# Tuning a nanobody against a CdiI immunity protein

The target was a CdiI immunity protein domain-containing protein from Mycobacteriaceae.

Target sequence: MTRADDFDNTSWKLRQFFGAYFHEDWSLDANDTEEVVEQYLAENRVSPEQAAKLAARIDQIIATHPESELKRVLFDTWGSYYAATAPETYATWLAEIAARFRQVT

Starting nanobody: QVQLVESGGGLVQAEGSLRLSCLVSGDNFEGYRFGWYRQAPGKQREFVARIQGGPFEYYADSVRGRFTISKDNSKKTLYLQMGSLQPEDTAVYYCRLGLDSVYWGQGTQVTVSS

Computed backbone of the complex, before any changes:
Amino acid sequence: MTRADDFDNTSWKLRQFFGAYFHEDWSLDANDTEEVVEQYLAENRVSPEQAAKLAARIDQIIATHPESELKRVLFDTWGSYYAATAPETYATWLAEIAARFRQVT
Amino acid sequence: QVQLVESGGGLVQAEGSLRLSCLVSGDNFEGYRFGWYRQAPGKQREFVARIQGGPFEYYADSVRGRFTISKDNSKKTLYLQMGSLQPEDTAVYYCRLGLDSVYWGQGTQVTVSS
């Protein structure tokens, strides 16, 4: 398995996270982003290694898109229905998720 | 009022296949968000698959390439096609529906023998 295979596999897993957990009716399942992330980690038995890879991929989304594009990118490419409202930005929302993933033990 | 009735579970040999069904009563079946979850003895319930409006399907890593979620709007039925089954797939499988609240079926047992 090469690094290109790891990258594609991580992107697939991240798409499952956003699409399955920040779906159109996500607020029926959780009250906030923290609850969504905890449900995902528990229901998918995410290892520290996998979580670190997911966090790194999120960092790449933040690094490659200006804030003005993030809503569209998250919806079109990643399947997320989350709506950030001021003072929260999509970048700060994503950074919080990545930070939580890096704390998986 | 919404009712979910699962069927199709049973005993199967490793590498075998099963198709689970979840018959849904209620209006607006096409607009609902559906998923399959499973729970093995002594473990937390885990995500298996989700289908939402349109063609979007999502899967747990553990079932990638082996399971397929689908729905038949005319029959108001959600399906989980399970292939290449392994003993670690043994669990009670639950149908889940998202609407004004979350609804669960009572579950169907799948047992995979080696």

All structures and binding outcomes here were computed, not measured. Numbering runs sequentially along each chain, not by an antibody scheme.

The nanobody initially sat with Phe47, Tyr58 and Tyr59 against the target's helical stretch from Trp12 to Tyr21. Its Arg33 and Arg96 formed salt bridges to an acidic target patch comprising Glu24, Asp25 and Asp29, while its Val102 rested against target Leu28.

## 1. G54R and S101K

The G54R/S101K candidate looked, in prediction, like a far better binder than the start and became the running best. Binder Arg54, in CDR2, found no steady partner, and Lys101, in CDR3, only grazed target Leu28, as serine had. Binder Arg50 gained bonds to target His23 and Asp25. Added positive charge may have suited this acidic target, but neither mutation was isolated.

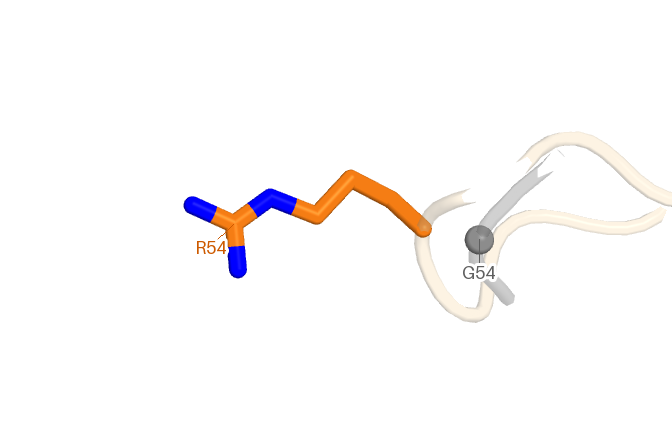
G54R, with the old side chain gray and the new orange; target residues, blue in close-ups, are too distant to appear. These views use one predicted model apiece and draw its polar contacts as dashes; the text counts only contacts that most of the models share.

## 2. Y58F and V102S

Next to the running best, Y58F/V102S was predicted to bind far worse. Binder Phe58 kept tyrosine's contacts with target Gln16, Gly19 and Ala20 but lost Arg15. The small, polar Ser102 gave up valine's hydrophobic contact with target Leu28. Either change could have been responsible.

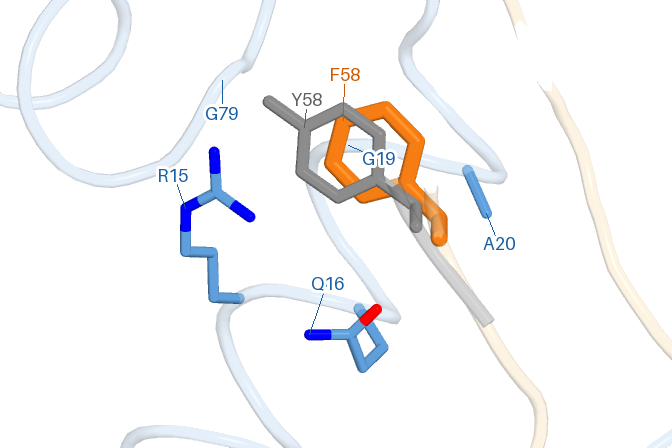
Y58F beside target Arg15, Gln16, Gly19 and Ala20.

## 3. D100G

Our model estimated that D100G greatly diminished binding. Both residues merely brushed target Leu28, yet binder Arg50 and Arg96 lost their salt bridges to target Asp25. Glycine's flexibility may have loosened CDR3.

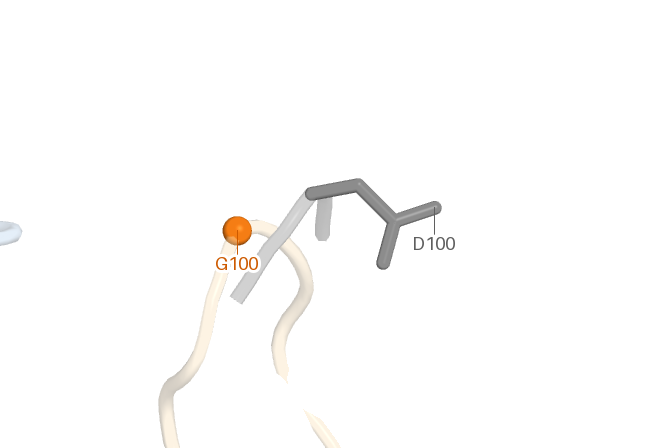
D100G, with no target residue near enough to draw.

## 4. Q52F and F56W

With Q52F and F56W, the nanobody was expected to bind much less readily. Its Phe52 traded glutamine's faint contacts with target Gly19, Gly79 and Tyr81 for His23, while its Trp56 skimmed target Tyr81. Binder Arg50 lost its bonds to target His23 and Asp25, perhaps displaced by the added bulk.

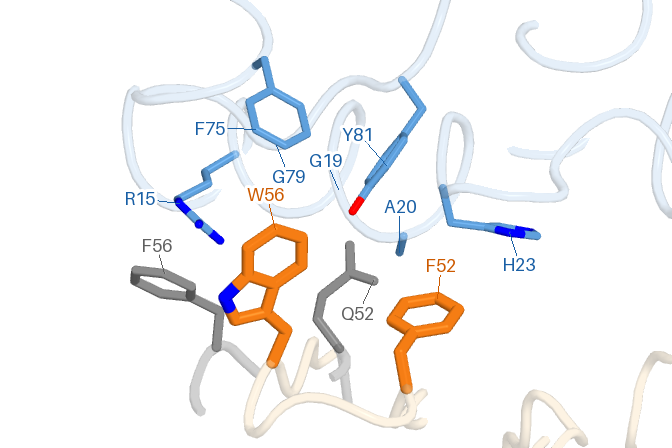
Q52F and F56W near target Gly19, His23, Gly79 and Tyr81.

## 5. Y59L and R96Y

For Y59L with R96Y, the computed verdict was a large loss. Binder Leu59 preserved the contact with target Trp12 and the backbone hydrogen bond to Gln16. Binder Tyr96 replaced salt bridges to target Asp25 and Asp29 with a hydrogen bond to Asp29, making lost charge the likelier cause.

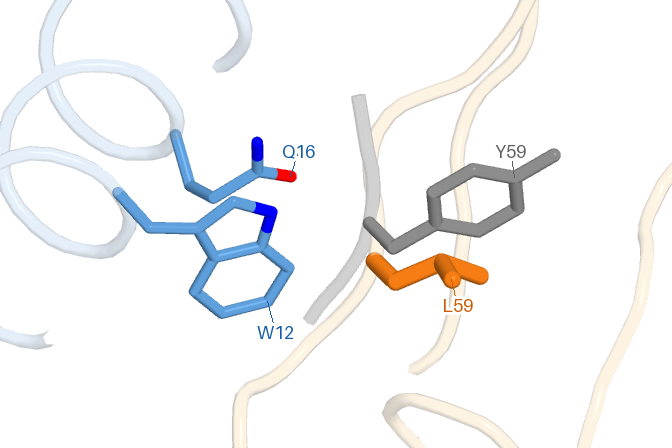
Y59L beside target Trp12 and Gln16.

## 6. Y58W and V102M

The modelled Y58W/V102M candidate looked like a far worse binder than the running best. Both mutations enlarged side chains already touching the target, but the nanobody could not be placed reliably, so no contacts explain the result.

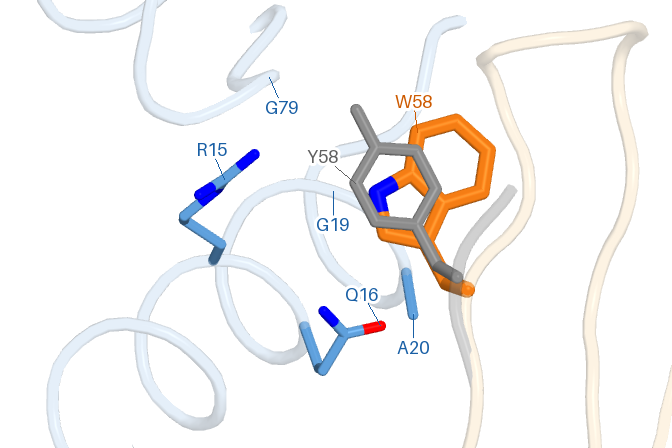
Y58W with target Arg15, Gln16, Gly19 and Ala20.

## 7. Y58E

Next to the running best, Y58E was predicted to bind worse. Glutamate stayed against target Gln16, Gly19 and Ala20 but lost Arg15, despite their opposite charges. An aromatic ring probably covered this helix surface better.

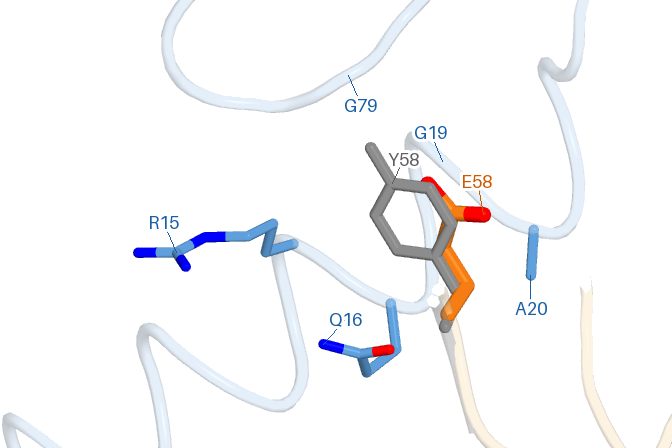
Y58E beside target Arg15, Gln16, Gly19 and Ala20.

## 8. K101Y

Our model estimated that K101Y sharply diminished binding. Lysine had only grazed target Leu28, and tyrosine made no lasting contact. Binder Arg50 also lost its bonds to target His23 and Asp25. Lysine may have helped through longer-range attraction to the acidic patch.

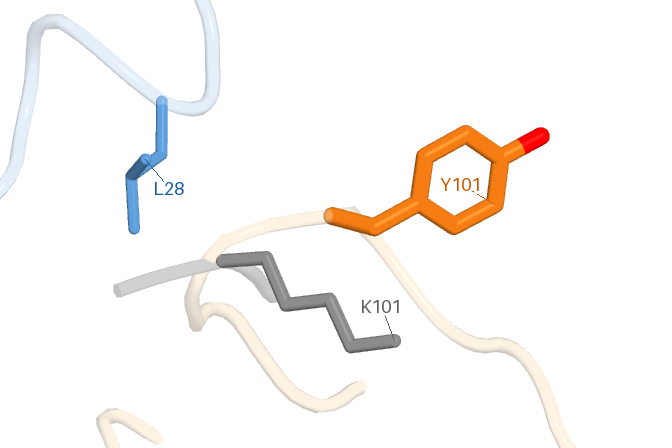
K101Y near target Leu28.

## 9. K101S and V102P

Carrying K101S and V102P, the nanobody was expected to bind far less readily. Both positions lost touch with target Leu28, and the pose shifted, bringing new framework contacts with target Glu43 and Asn44. Lost charge or proline's constrained backbone could have been responsible.

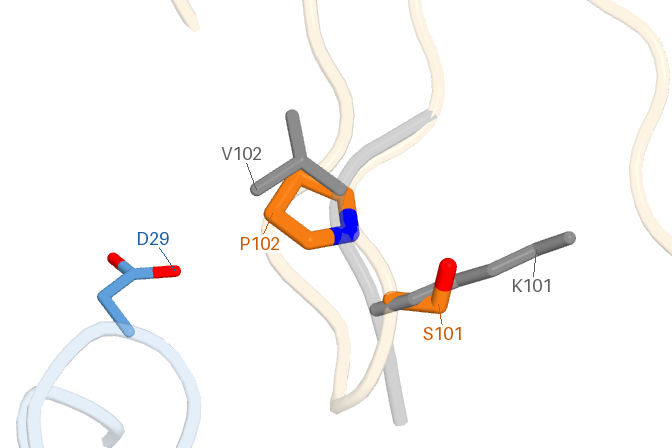
V102P and K101S near target Asp29, with the old binder laid onto the new pose.

## 10. G98K and K101L

The computed verdict on G98K with K101L was a large loss. Binder Lys98 reached beyond glycine's faint contacts to bond with target Asp29 and the Leu28 backbone. However, binder Leu101 had no steady partner, and Arg50 and Arg96 both released target Asp25. A new salt bridge need not repay the changes around it.

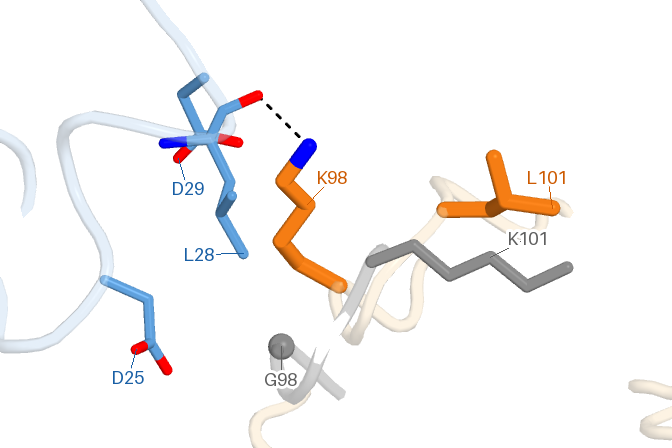
G98K and K101L near target Asp25, Leu28 and Asp29.

## 11. V102A

V102A looked, in prediction, like a worse binder than the running best. Alanine scarcely reached target Leu28, suggesting that valine's branched side chain supplied useful hydrophobic packing.

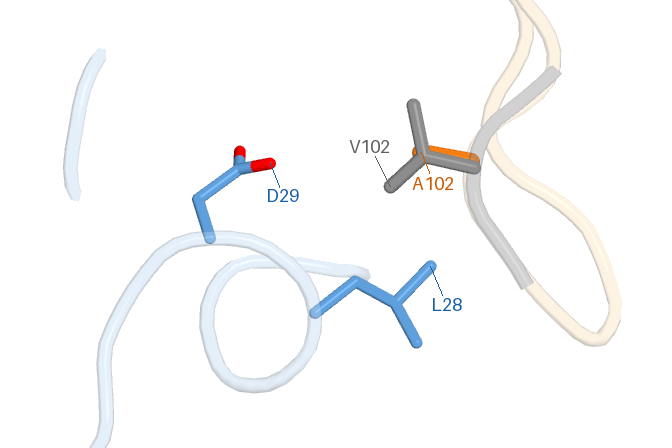
V102A beside target Leu28 and Asp29.

## 12. Q52D

Next to the running best, Q52D was predicted to bind better, and it was carried forward. Of glutamine's light contacts with target Gly19, Gly79 and Tyr81, aspartate kept only Tyr81. Binder Arg54, however, now lay against that tyrosine and hydrogen-bonded to the target backbone at Phe75 and Gly79. Aspartate may have helped orient the nearby arginine.

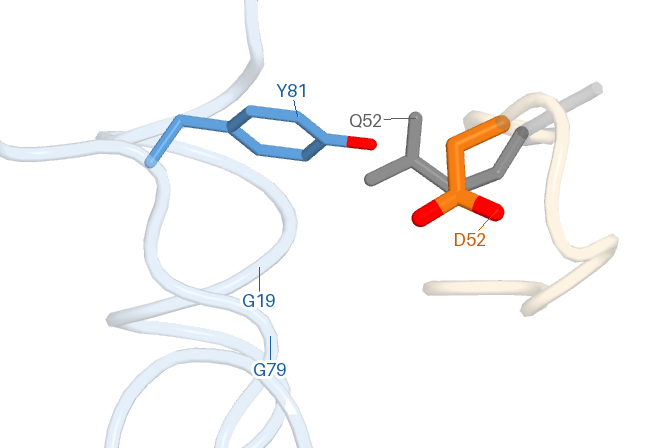
Q52D near target Gly19, Gly79 and Tyr81.

## 13. R54L and Y59D

Our model estimated that R54L with Y59D greatly diminished binding. Binder Leu54, whose side chain cannot donate hydrogen bonds, lost arginine's hold on target Phe75, Gly79 and Tyr81. Binder Asp59 retained target Trp12 and Gln16, though placing charge beside tryptophan may also have cost something.

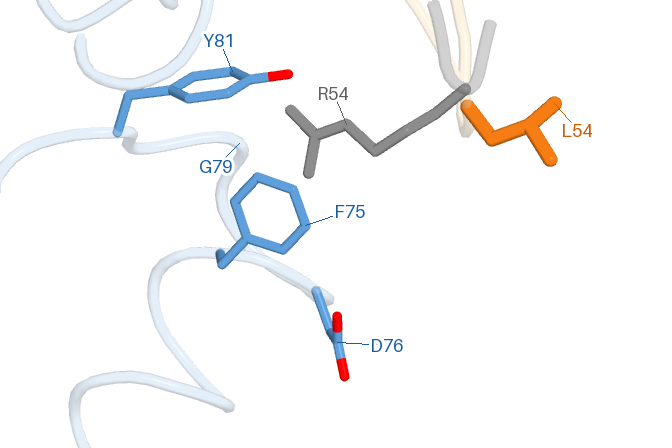
R54L with target Phe75, Asp76, Gly79 and Tyr81.

## 14. R50L and R54H

With R50L and R54H, the nanobody was expected to bind less readily. Its Leu50 surrendered the hydrogen bond to target His23 and the salt bridge to Asp25. Its His54 bonded to target Tyr81 instead of the backbone. Both replacements lacked arginine's reach and dependable charge.

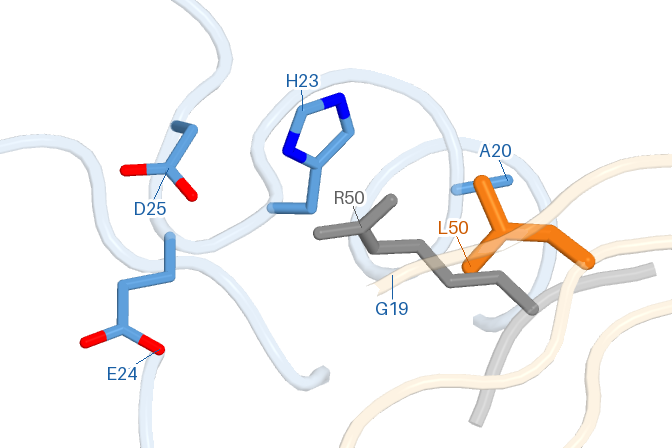
R50L near target Ala20, His23 and Asp25.

## 15. Y59M and V102W

For Y59M with V102W, the computed verdict was a large loss. Binder Met59 kept tyrosine's partners, while Trp102 spread across target His23, Asp25, Leu28 and Asp29. Binder Arg96 lost its bridge to target Asp25, so tryptophan may have intruded on the charged patch, although losing the ring at 59 could also have mattered.

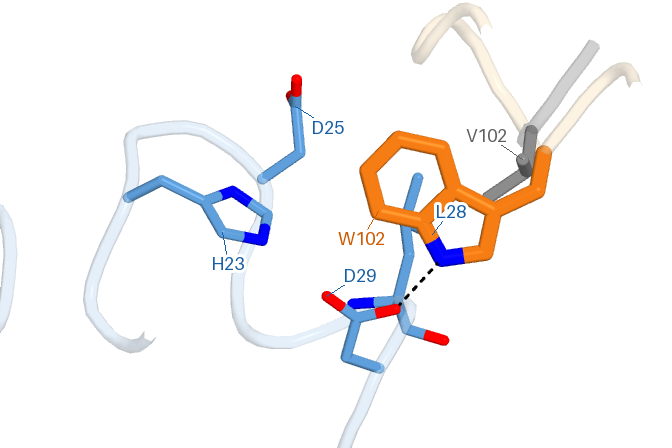
V102W with target His23, Asp25, Leu28 and Asp29.

## 16. Y58R

The modelled Y58R candidate looked like a far worse binder than the running best. Arginine kept most of tyrosine's contacts and bonded to the backbone of target Arg15, but binder Arg54 lost its bond to target Gly79. A flexible, charged chain was probably a poor substitute for the ring.

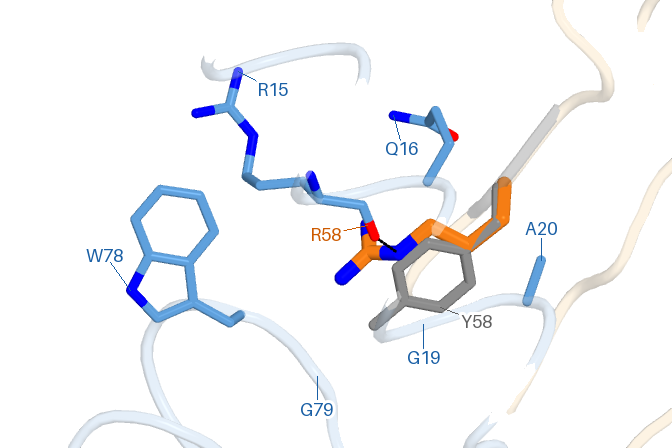
Y58R beside target Arg15, Gln16, Gly19, Ala20 and Gly79.

## 17. G53R and Y58F

Next to the running best, G53R/Y58F was predicted to bind better, and both mutations were kept. Binder Arg53 formed a salt bridge with target Glu24, where glycine had no steady contact. Binder Phe58 retained the helix contacts and added target Gly79. Neither earned sole credit, but phenylalanine's acceptability here casts suspicion on V102S in candidate 2.

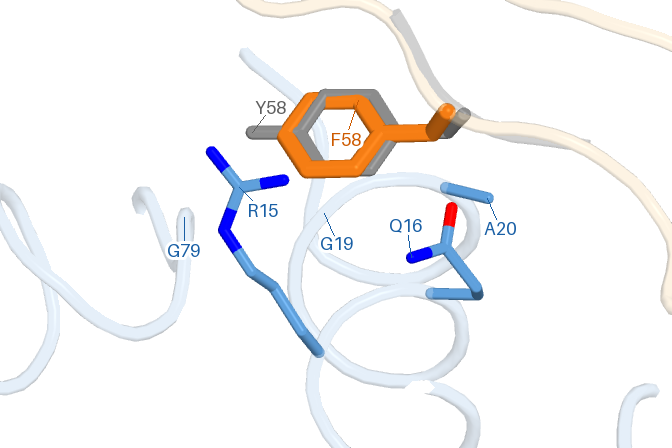
Y58F beside target Arg15, Gln16, Gly19, Ala20 and Gly79.

## 18. F56W and L99N

Our model estimated that F56W with L99N left binding about the same, so the running best stood. Binder Trp56 extended from target Asp76 to Arg15, Thr77 and Gly79, while binder Phe58 lost its Gly79 contact, possibly an even trade. Binder Asn99 brushed target Asp25 instead of Leu28.

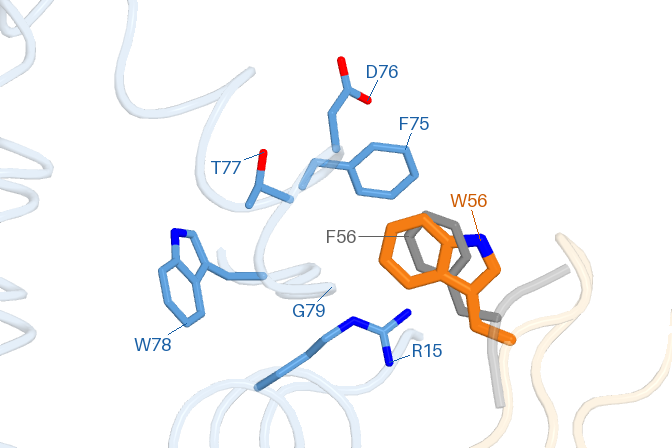
F56W with target Arg15, Asp76, Thr77 and Gly79.

## What this target wants

The best design was candidate 17, carrying Q52D, G53R, G54R, Y58F and S101K. It was predicted to bind far better than the start, with a confidently modelled interface.

Final sequence: QVQLVESGGGLVQAEGSLRLSCLVSGDNFEGYRFGWYRQAPGKQREFVARIDRRPFEFYADSVRGRFTISKDNSKKTLYLQMGSLQPEDTAVYYCRLGLDKVYWGQGTQVTVSS

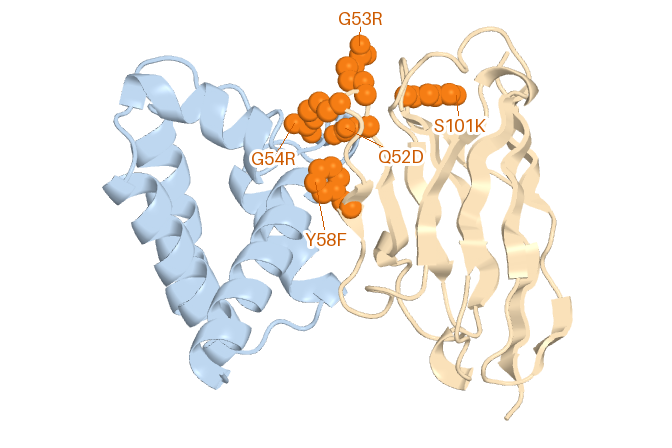
The final complex, with the target pale blue, the binder pale orange and side chains that differ from the start as orange spheres.

The predictions favored binder arginines at 33, 50, 53 and 96 facing target Glu24, Asp25 and Asp29, with binder Lys101 retained despite little direct contact. They also favored binder Arg54, accompanied by Asp52, bonding to the target backbone at Phe75 and Gly79. Aromatic binder residues at 47, 58 and 59 covered the target's Trp12 to Tyr21 stretch, and the compact binder Val102 suited target Leu28.

The predictions argued against charge at binder position 58, glycine at 100, and replacing Lys101, Val102 or the interface arginines. Extra contacts alone were a poor guide, as several candidates that gained them while losing salt bridges to target Asp25 were predicted to bind worse.